Biochemist: The target is a DUF6334 family protein from Methylocystis: MNSERFERNRDSDLDIRQLAHQEISGIRLYGAVDSPSADGVLLELQDSSVSIAINHDDDSLYWKKGNIFPQDDGQIEKTTTGLQNYFGVIVFIWAMRNQGGCLDALQIEVLSKEGGYKTLQFMGAASMISLHSLVAMPVELLAP

The starting minibinder is: SITRKATLLVPVSNYDADLKVKATSDDGNKVKKTVKVKGATESNPFVKVELDLEVDEDYETTVKDGDDVYEYELFN

In silico complex, binder last:
Amino acid sequence: MNSERFERNRDSDLDIRQLAHQEISGIRLYGAVDSPSADGVLLELQDSSVSIAINHDDDSLYWKKGNIFPQDDGQIEKTTTGLQNYFGVIVFIWAMRNQGGCLDALQIEVLSKEGGYKTLQFMGAASMISLHSLVAMPVELLAP
Amino acid sequence: SITRKATLLVPVSNYDADLKVKATSDDGNKVKKTVKVKGATESNPFVKVELDLEVDEDYETTVKDGDDVYEYELFN
Repeated sequence: MNSERFERNRDSDLDIRQLAHQEISGIRLYGAVDSPSADGVLLELQDSSVSIAINHDDDSLYWKKGNIFPQDDGQIEKTTTGLQNYFGVIVFIWAMRNQGGCLDALQIEVLSKEGGYKTLQFMGAASMISLHSLVAMPVELLAP
Repeated sequence: SITRKATLLVPVSNYDADLKVKATSDDGNKVKKTVKVKGATESNPFVKVELDLEVDEDYETTVKDGDDVYEYELFN
């Protein structure tokens, strides 16, 4: 039996679609002590956790069951504020590939406990993971 | 069929051209939009794209920003 869903994401040990409809109760960031940036993200779910990490060879993202951080002595948990806005039930998951075919971003949409739908993107670049959120005002779209 | 609004944050590099977005489901349903690159700048190069997509369908989404092409997978 061939697990074709994982071929482009060989470092991962779960299908990211398994996160749909689960509830985020915590988000923790890991990175070098003297850097403001992260290179690891831990999503805490109701009964489990998932680590989002970066492949330093091509800046692709991969995900592992459980907490794999810290991965070395130089990696520490970062102090954060505002991430509680993204605690809630995961309603949408997007995987993004660049022109080279590398999976370099994962985006989730949650129904936040703080109210409303919130979008958080994890983007891998320069051996770091950056977090991007949407501004609340929608872009006007042309109807098809 | 039941749809919901899927929100996608798209990086852009060509501020002179609109984004051309196409999402195709496994069943062949297509959603196409042209989205204005309004408010995106070199220091904040992102545009919000909203698509009405069918629930429980996987989509392969292509976004064209001038010569740049981005591919997205939506799964629910």

Structural biologist: All structures and binding effects here are computed, and none has been tested experimentally.

Biochemist: Good or bad for binding: K48P, L53F and N76L together in the binder?

Structural biologist: Bad, by prediction. Binder Lys48, Leu53 and Asn76 rest against target Leu134, Trp94 and Phe92, respectively, but the mutant cannot be placed reliably. Proline may disrupt its strand, though its effect isn't isolated. The starting design remains our template, the sequence we build on.

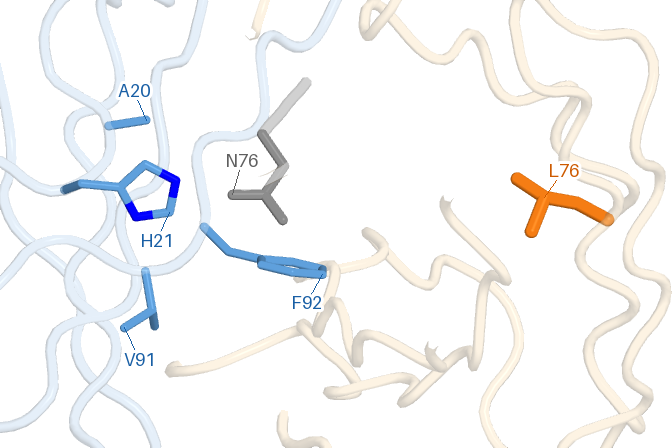
N76L, overlaid on the template's pose near target Ala20, His21, Val91 and Phe92, with the old side chain gray, the new one orange and target residues blue. These views use one predicted model apiece and draw its polar contacts as dashes; the description keeps to bonds found in a majority of the models.

Biochemist: Does L74A leave binding intact?

Structural biologist: Yes, and it improves predicted binding. Binder Leu74 touches target Phe92 and Trp94. Alanine keeps the Trp94 contact, while binder Leu53 now reaches Phe92, so a smaller side chain may let its neighbors settle against these rings. This becomes the template.

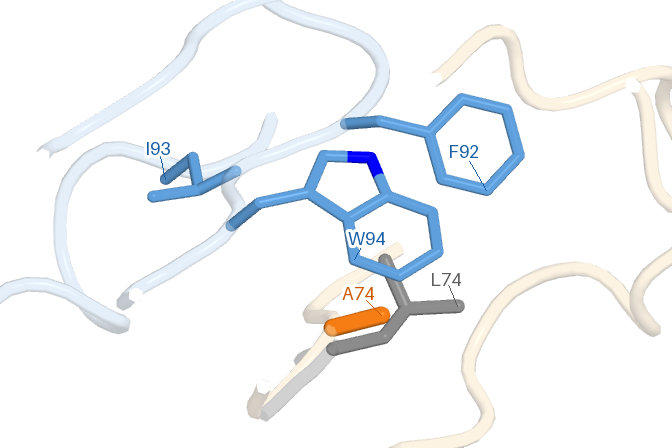
L74A beside target Phe92, Ile93 and Trp94.

Biochemist: Is the F75Y mutant predicted to be the better binder here?

Structural biologist: No, predicted worse. Binder Phe75 nestles among target Phe6, Ile16, Arg17 and Ile93, pairing its backbone with Ile93. With tyrosine there is no dependable bound model, so contacts cannot show why. Phenylalanine stays.

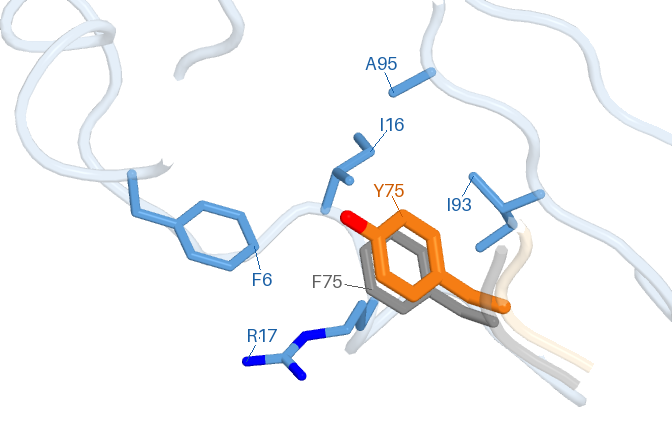
F75Y among target Phe6, Ile16, Arg17 and Ile93.

Biochemist: Is D68G good or bad for binding?

Structural biologist: Neither, as modeled. Aspartate and glycine both merely graze target Gln99, so little seems to be at stake. The template is unchanged.

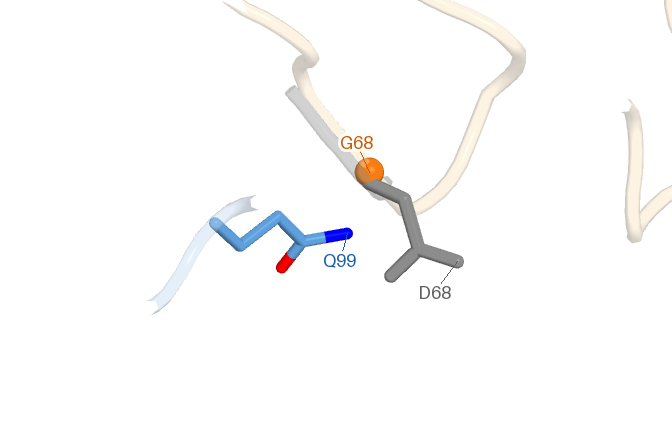
D68G near target Gln99.

Biochemist: Do E73L, F75Y and N76Q leave binding intact?

Structural biologist: Yes, and predicted binding improves greatly. Binder Leu73 keeps the glutamate's contact with target Arg5 and backbone pairing with Ala95, but loses its packing and hydrogen bond with Phe6. Binder Tyr75 also leaves target Phe6 while holding Ile16, Arg17 and Ile93. Binder Gln76 stays on target Phe92, and binder Asp58 loses its salt bridge to target Arg17.

These contacts don't explain the gain. Since F75Y alone is unfavorable, its effect apparently depends on its neighbors. All three mutations enter the template.

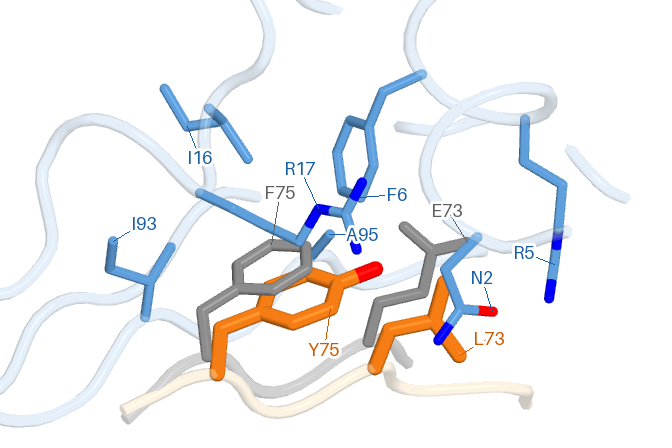
F75Y and E73L with target Arg5, Phe6, Ile16, Arg17, Ile93 and Ala95.

Biochemist: Is the mutant with L8F, L9V and Y75R predicted to bind better?

Structural biologist: No, predicted far worse, so the template stands. Binder Phe8 keeps target Trp94 but loses Met96. Binder Val9 shifts from target His132 and Ser133 to Leu134 and Ala136, dropping a backbone hydrogen bond to Gln121, and binder Thr7 loses its hold too. Binder Arg75 gives up target Ile16 and Ile93, backbone pairing included, and lies against target Arg17, where like charges may repel.

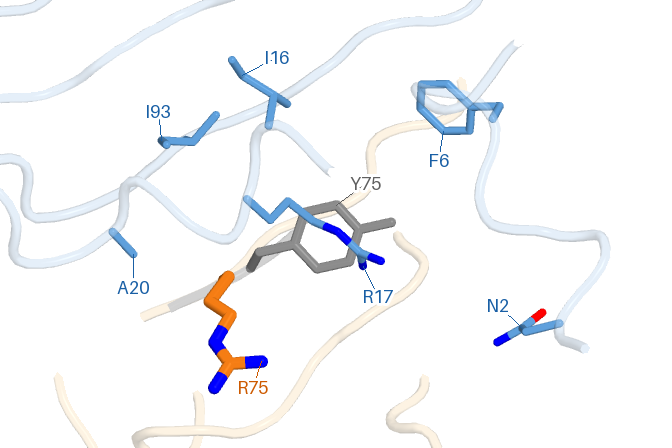
Y75R near target Ile16, Arg17, Ala20 and Ile93.

Biochemist: Good or bad: A6K, F46G and Y75I?

Structural biologist: Very bad for predicted binding, and none is kept. Binder Lys6 gains a salt bridge to target Glu109, but glycine removes binder Phe46's packing against target Met123 and His132, and binder Ile75 no longer reaches target Ile16. Lost nonpolar contact plausibly outweighs the new charge pair.

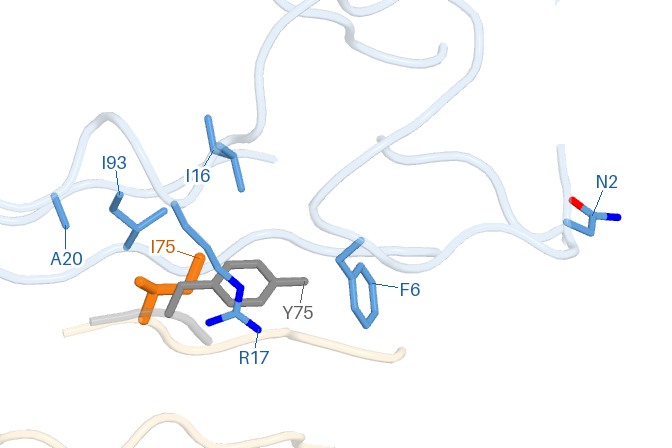
Y75I near target Ile16, Arg17 and Ile93.

Biochemist: Does L73R leave binding intact?

Structural biologist: No, it severely impairs modeled binding, so leucine stays. The side chain moves from target Arg5 to Phe6, with backbone pairing to Ala95 preserved. Binder Leu8 loses target Met96, while binder Glu71 gains a salt bridge to target Arg97. These mixed changes don't account for so large a drop.

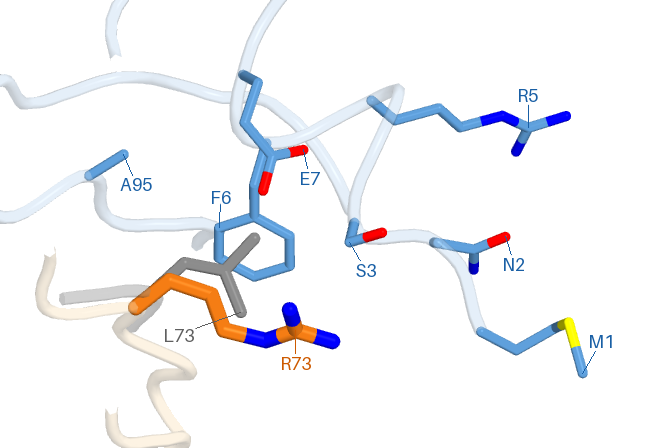
L73R beside target Arg5, Phe6, Glu7 and Ala95.

Biochemist: Are V69I, E71A and Y75H predicted to make a better binder?

Structural biologist: No, a far worse one, with no trustworthy bound arrangement. In the template, which we keep, Val69 only brushes target Asn98 and Gln99, and binder Glu71 pairs its backbone with target Arg97. The more polar histidine may suit target Ile16 and Ile93 less than tyrosine does, but the three effects can't be separated.

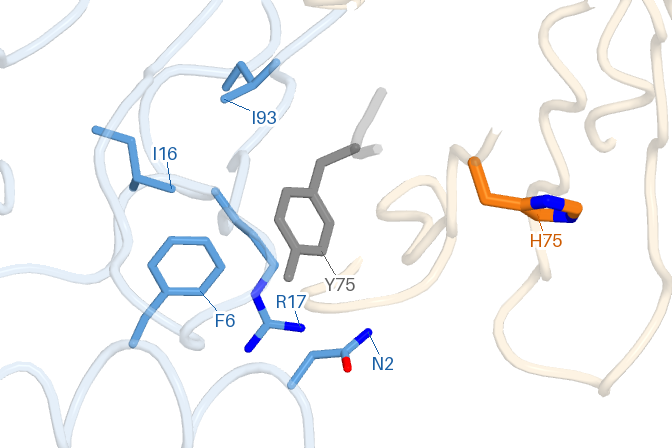
Y75H, overlaid on the template's pose near target Ile16, Arg17 and Ile93.

Biochemist: Is Y75W alone good or bad for binding?

Structural biologist: Very bad, the prediction says. Tryptophan keeps the tyrosine's contacts and adds target Phe6 and Ala95. Elsewhere, however, binder Thr7, Leu8 and Tyr70 lose target Leu134, Met96 and Asn98, respectively. The larger ring may gain local contact by shifting the rest of the binder. Tyrosine stays.

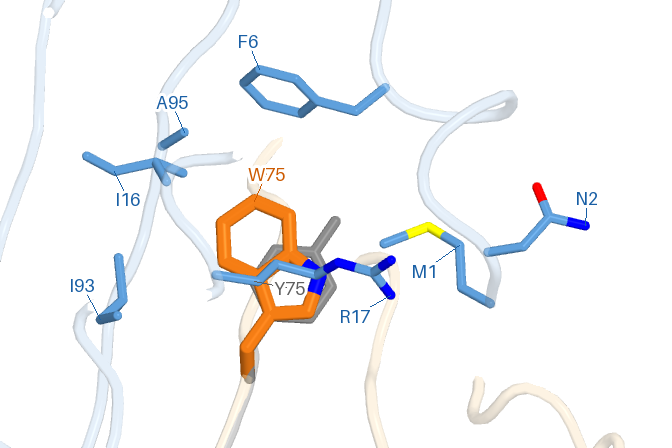
Y75W among target Phe6, Ile16, Arg17, Ile93 and Ala95.

Biochemist: Does binding hold up with R4F, L8H and Y72F?

Structural biologist: No, it is expected to suffer badly, and the binder's placement becomes uncertain. Binder Arg4 lies on target Val91 and Phe92 and forms a salt bridge with Glu109, which phenylalanine cannot make. Binder Leu8 and Tyr72 cover target Trp94 and Met96, a greasy patch that histidine may suit poorly. We keep the template.

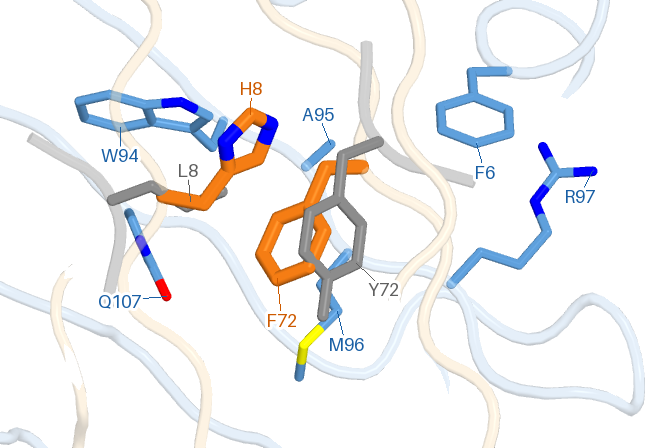
Y72F and L8H, overlaid on the template's pose near target Trp94, Met96 and Gln107.

Biochemist: Is the mutant with K5R, L9T and Y75W predicted to be better?

Structural biologist: No, predicted far worse, with no convincing complex, so it is dropped. Binder Lys5 hardly meets target Glu109, whereas binder Leu9 packs against target His132 and Ser133 and hydrogen-bonds through its backbone to Gln107 and Gln121. Threonine may fill that space poorly, but Y75W is already very unfavorable alone.

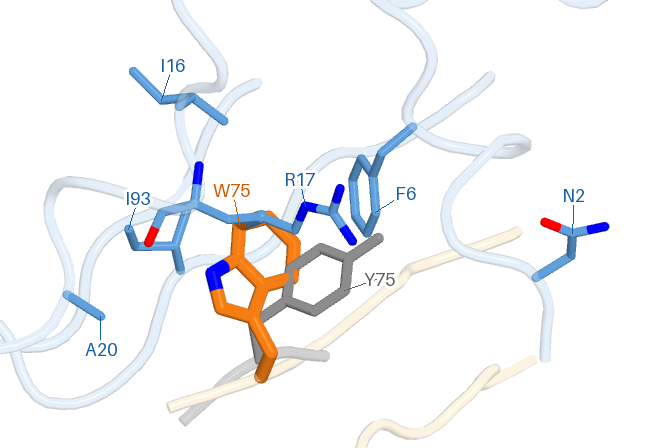
Y75W, overlaid on the template's pose near target Phe6, Ile16, Arg17 and Ile93.

Biochemist: Good or bad for binding: L53K, L73D and Y75T?

Structural biologist: Very bad in the model, which finds no reliable fit. Binder Leu53 covers target Phe92 and Trp94, an unpromising spot for a charge. Aspartate at binder position 73 is a poor strand former where the backbone pairs with target Ala95, and threonine lacks the ring that meets target Ile16 and Arg17. Any of these could contribute, and none is kept.

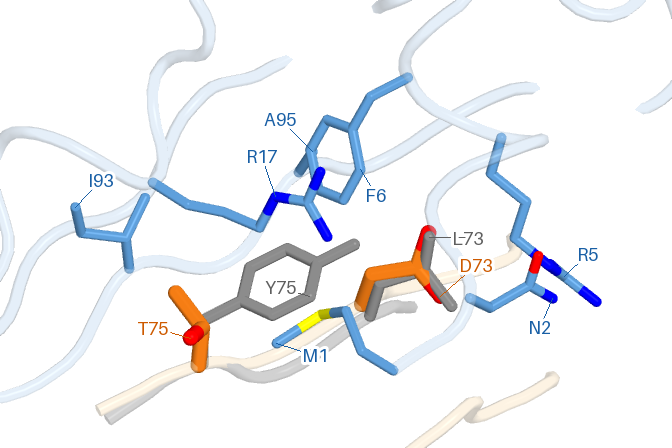
Y75T and L73D, overlaid on the template's pose near target Arg5, Arg17, Ile93 and Ala95.

Biochemist: Do V69T and Y70K leave binding intact?

Structural biologist: No, they sharply weaken predicted binding. Binder position 69 is peripheral either way. Binder Tyr70, though, lies against target Asn98 and Gln99 and hydrogen-bonds to the latter, while lysine only skims target Arg97. Binder Asp68 and Leu53 also lose target Gln99 and Phe92, respectively. Letting go of that Asn98–Gln99 loop is a plausible cause. The template stands.

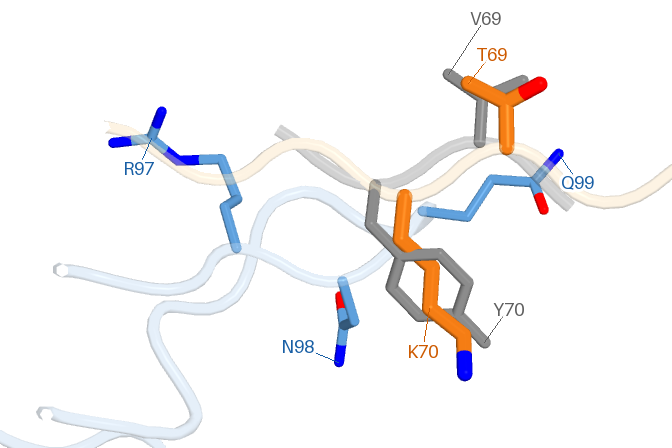
Y70K and V69T beside target Arg97, Asn98 and Gln99.

Biochemist: Is the T7H and P11K mutant predicted to be the better binder?

Structural biologist: Yes, predicted better. Binder His7 retains threonine's backbone hydrogen bonds to target Gln107 and Glu109 and its contact with Leu134. It adds a backbone bond to target Thr119, plus packing and another hydrogen bond with Glu109. Binder Lys11 touches target Met123 as proline does. The richer polar network may outweigh binder Leu8 and Phe46 losing target Met96 and Met123, respectively. Both mutations join the template.

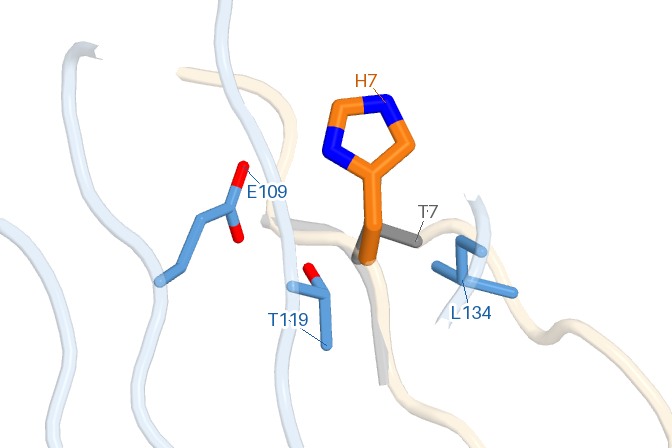
T7H with target Glu109, Thr119 and Leu134.

Biochemist: Good or bad: K5T, T61V and L73R?

Structural biologist: Good, by prediction, and all three carry forward, though the unchanged contacts don't explain why. Binder position 5 stays marginal, 61 stays on target Trp94, and 73 keeps target Ala95 and Phe6, which leucine also touches in this template. Valine may suit the tryptophan ring better than polar threonine. L73R alone is very unfavorable on the earlier template, so context seems to matter.

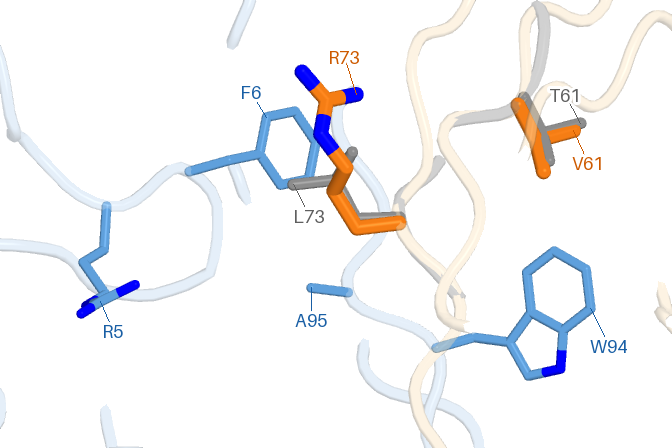
L73R and T61V with target Arg5, Phe6, Trp94 and Ala95.

Biochemist: Do A6L, K48Y and L53R leave binding intact?

Structural biologist: No, computed binding falls steeply, so none is adopted. Binder Leu6 adds target Trp94 to alanine's Phe92 contact, while binder Tyr48 and Arg53 keep target Leu134 and Phe92, respectively. But binder Arg4 comes off target Val91 and Phe92, and binder His7 loses its backbone bond to target Glu109. Added bulk and charge may crowd this patch.

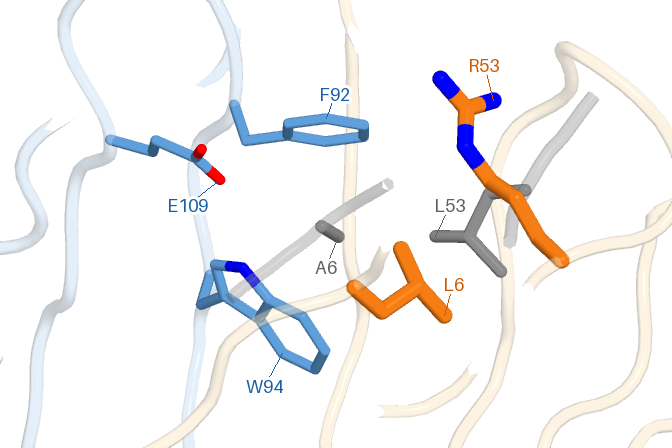
A6L and L53R near target Phe92, Trp94 and Glu109.

Biochemist: Which design comes out best overall?

Structural biologist: The one carrying K5T, T7H, P11K, T61V, E73R, L74A, F75Y and N76Q. It is predicted to bind far better than the start, with a confidently modeled interface: SITRTAHLLVKVSNYDADLKVKATSDDGNKVKKTVKVKGATESNPFVKVELDLEVDEDYEVTVKDGDDVYEYRAYQ

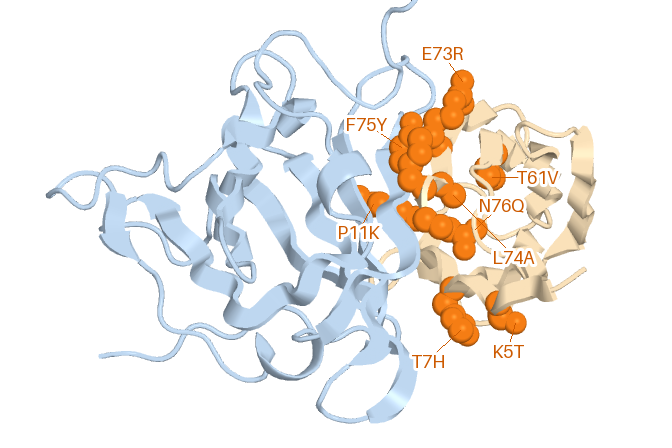
The final complex, with the target pale blue, the binder pale orange and side chains that differ from the start as orange spheres.

Biochemist: What does this target want from a binder?

Structural biologist: The predictions favor two anchoring strands. In one, binder positions 71, 73 and 75 pair their backbones with target Arg97, Ala95 and Ile93. In the other, binder His7 and Leu9 between them hydrogen-bond to target Gln107, Glu109, Thr119 and Gln121, and both lean on Leu134.

Over target Phe92, Trp94 and Met96, the favored covering is mostly nonpolar and closely fitted: binder Ala6, Leu8, Leu53, Val61, Tyr72 and Ala74, with Arg4 alongside. Alanine beats leucine at 74. Binder Tyr70 supplies a ring against target Asn98 and Gln99. Binder position 75 does best with phenylalanine or tyrosine, depending on its neighbors, and the final tyrosine hydrogen-bonds to target Glu7. Leucine or arginine at 73 likewise needs judging in context.

The predictions argue against tryptophan at 75. Less directly, because those mutations come in groups, they disfavor histidine or nonaromatic residues there, charge at 53, proline within a strand, and removing the rings at 46 or 70. An extra contact or salt bridge is no promise of better predicted binding when other parts of the interface loosen.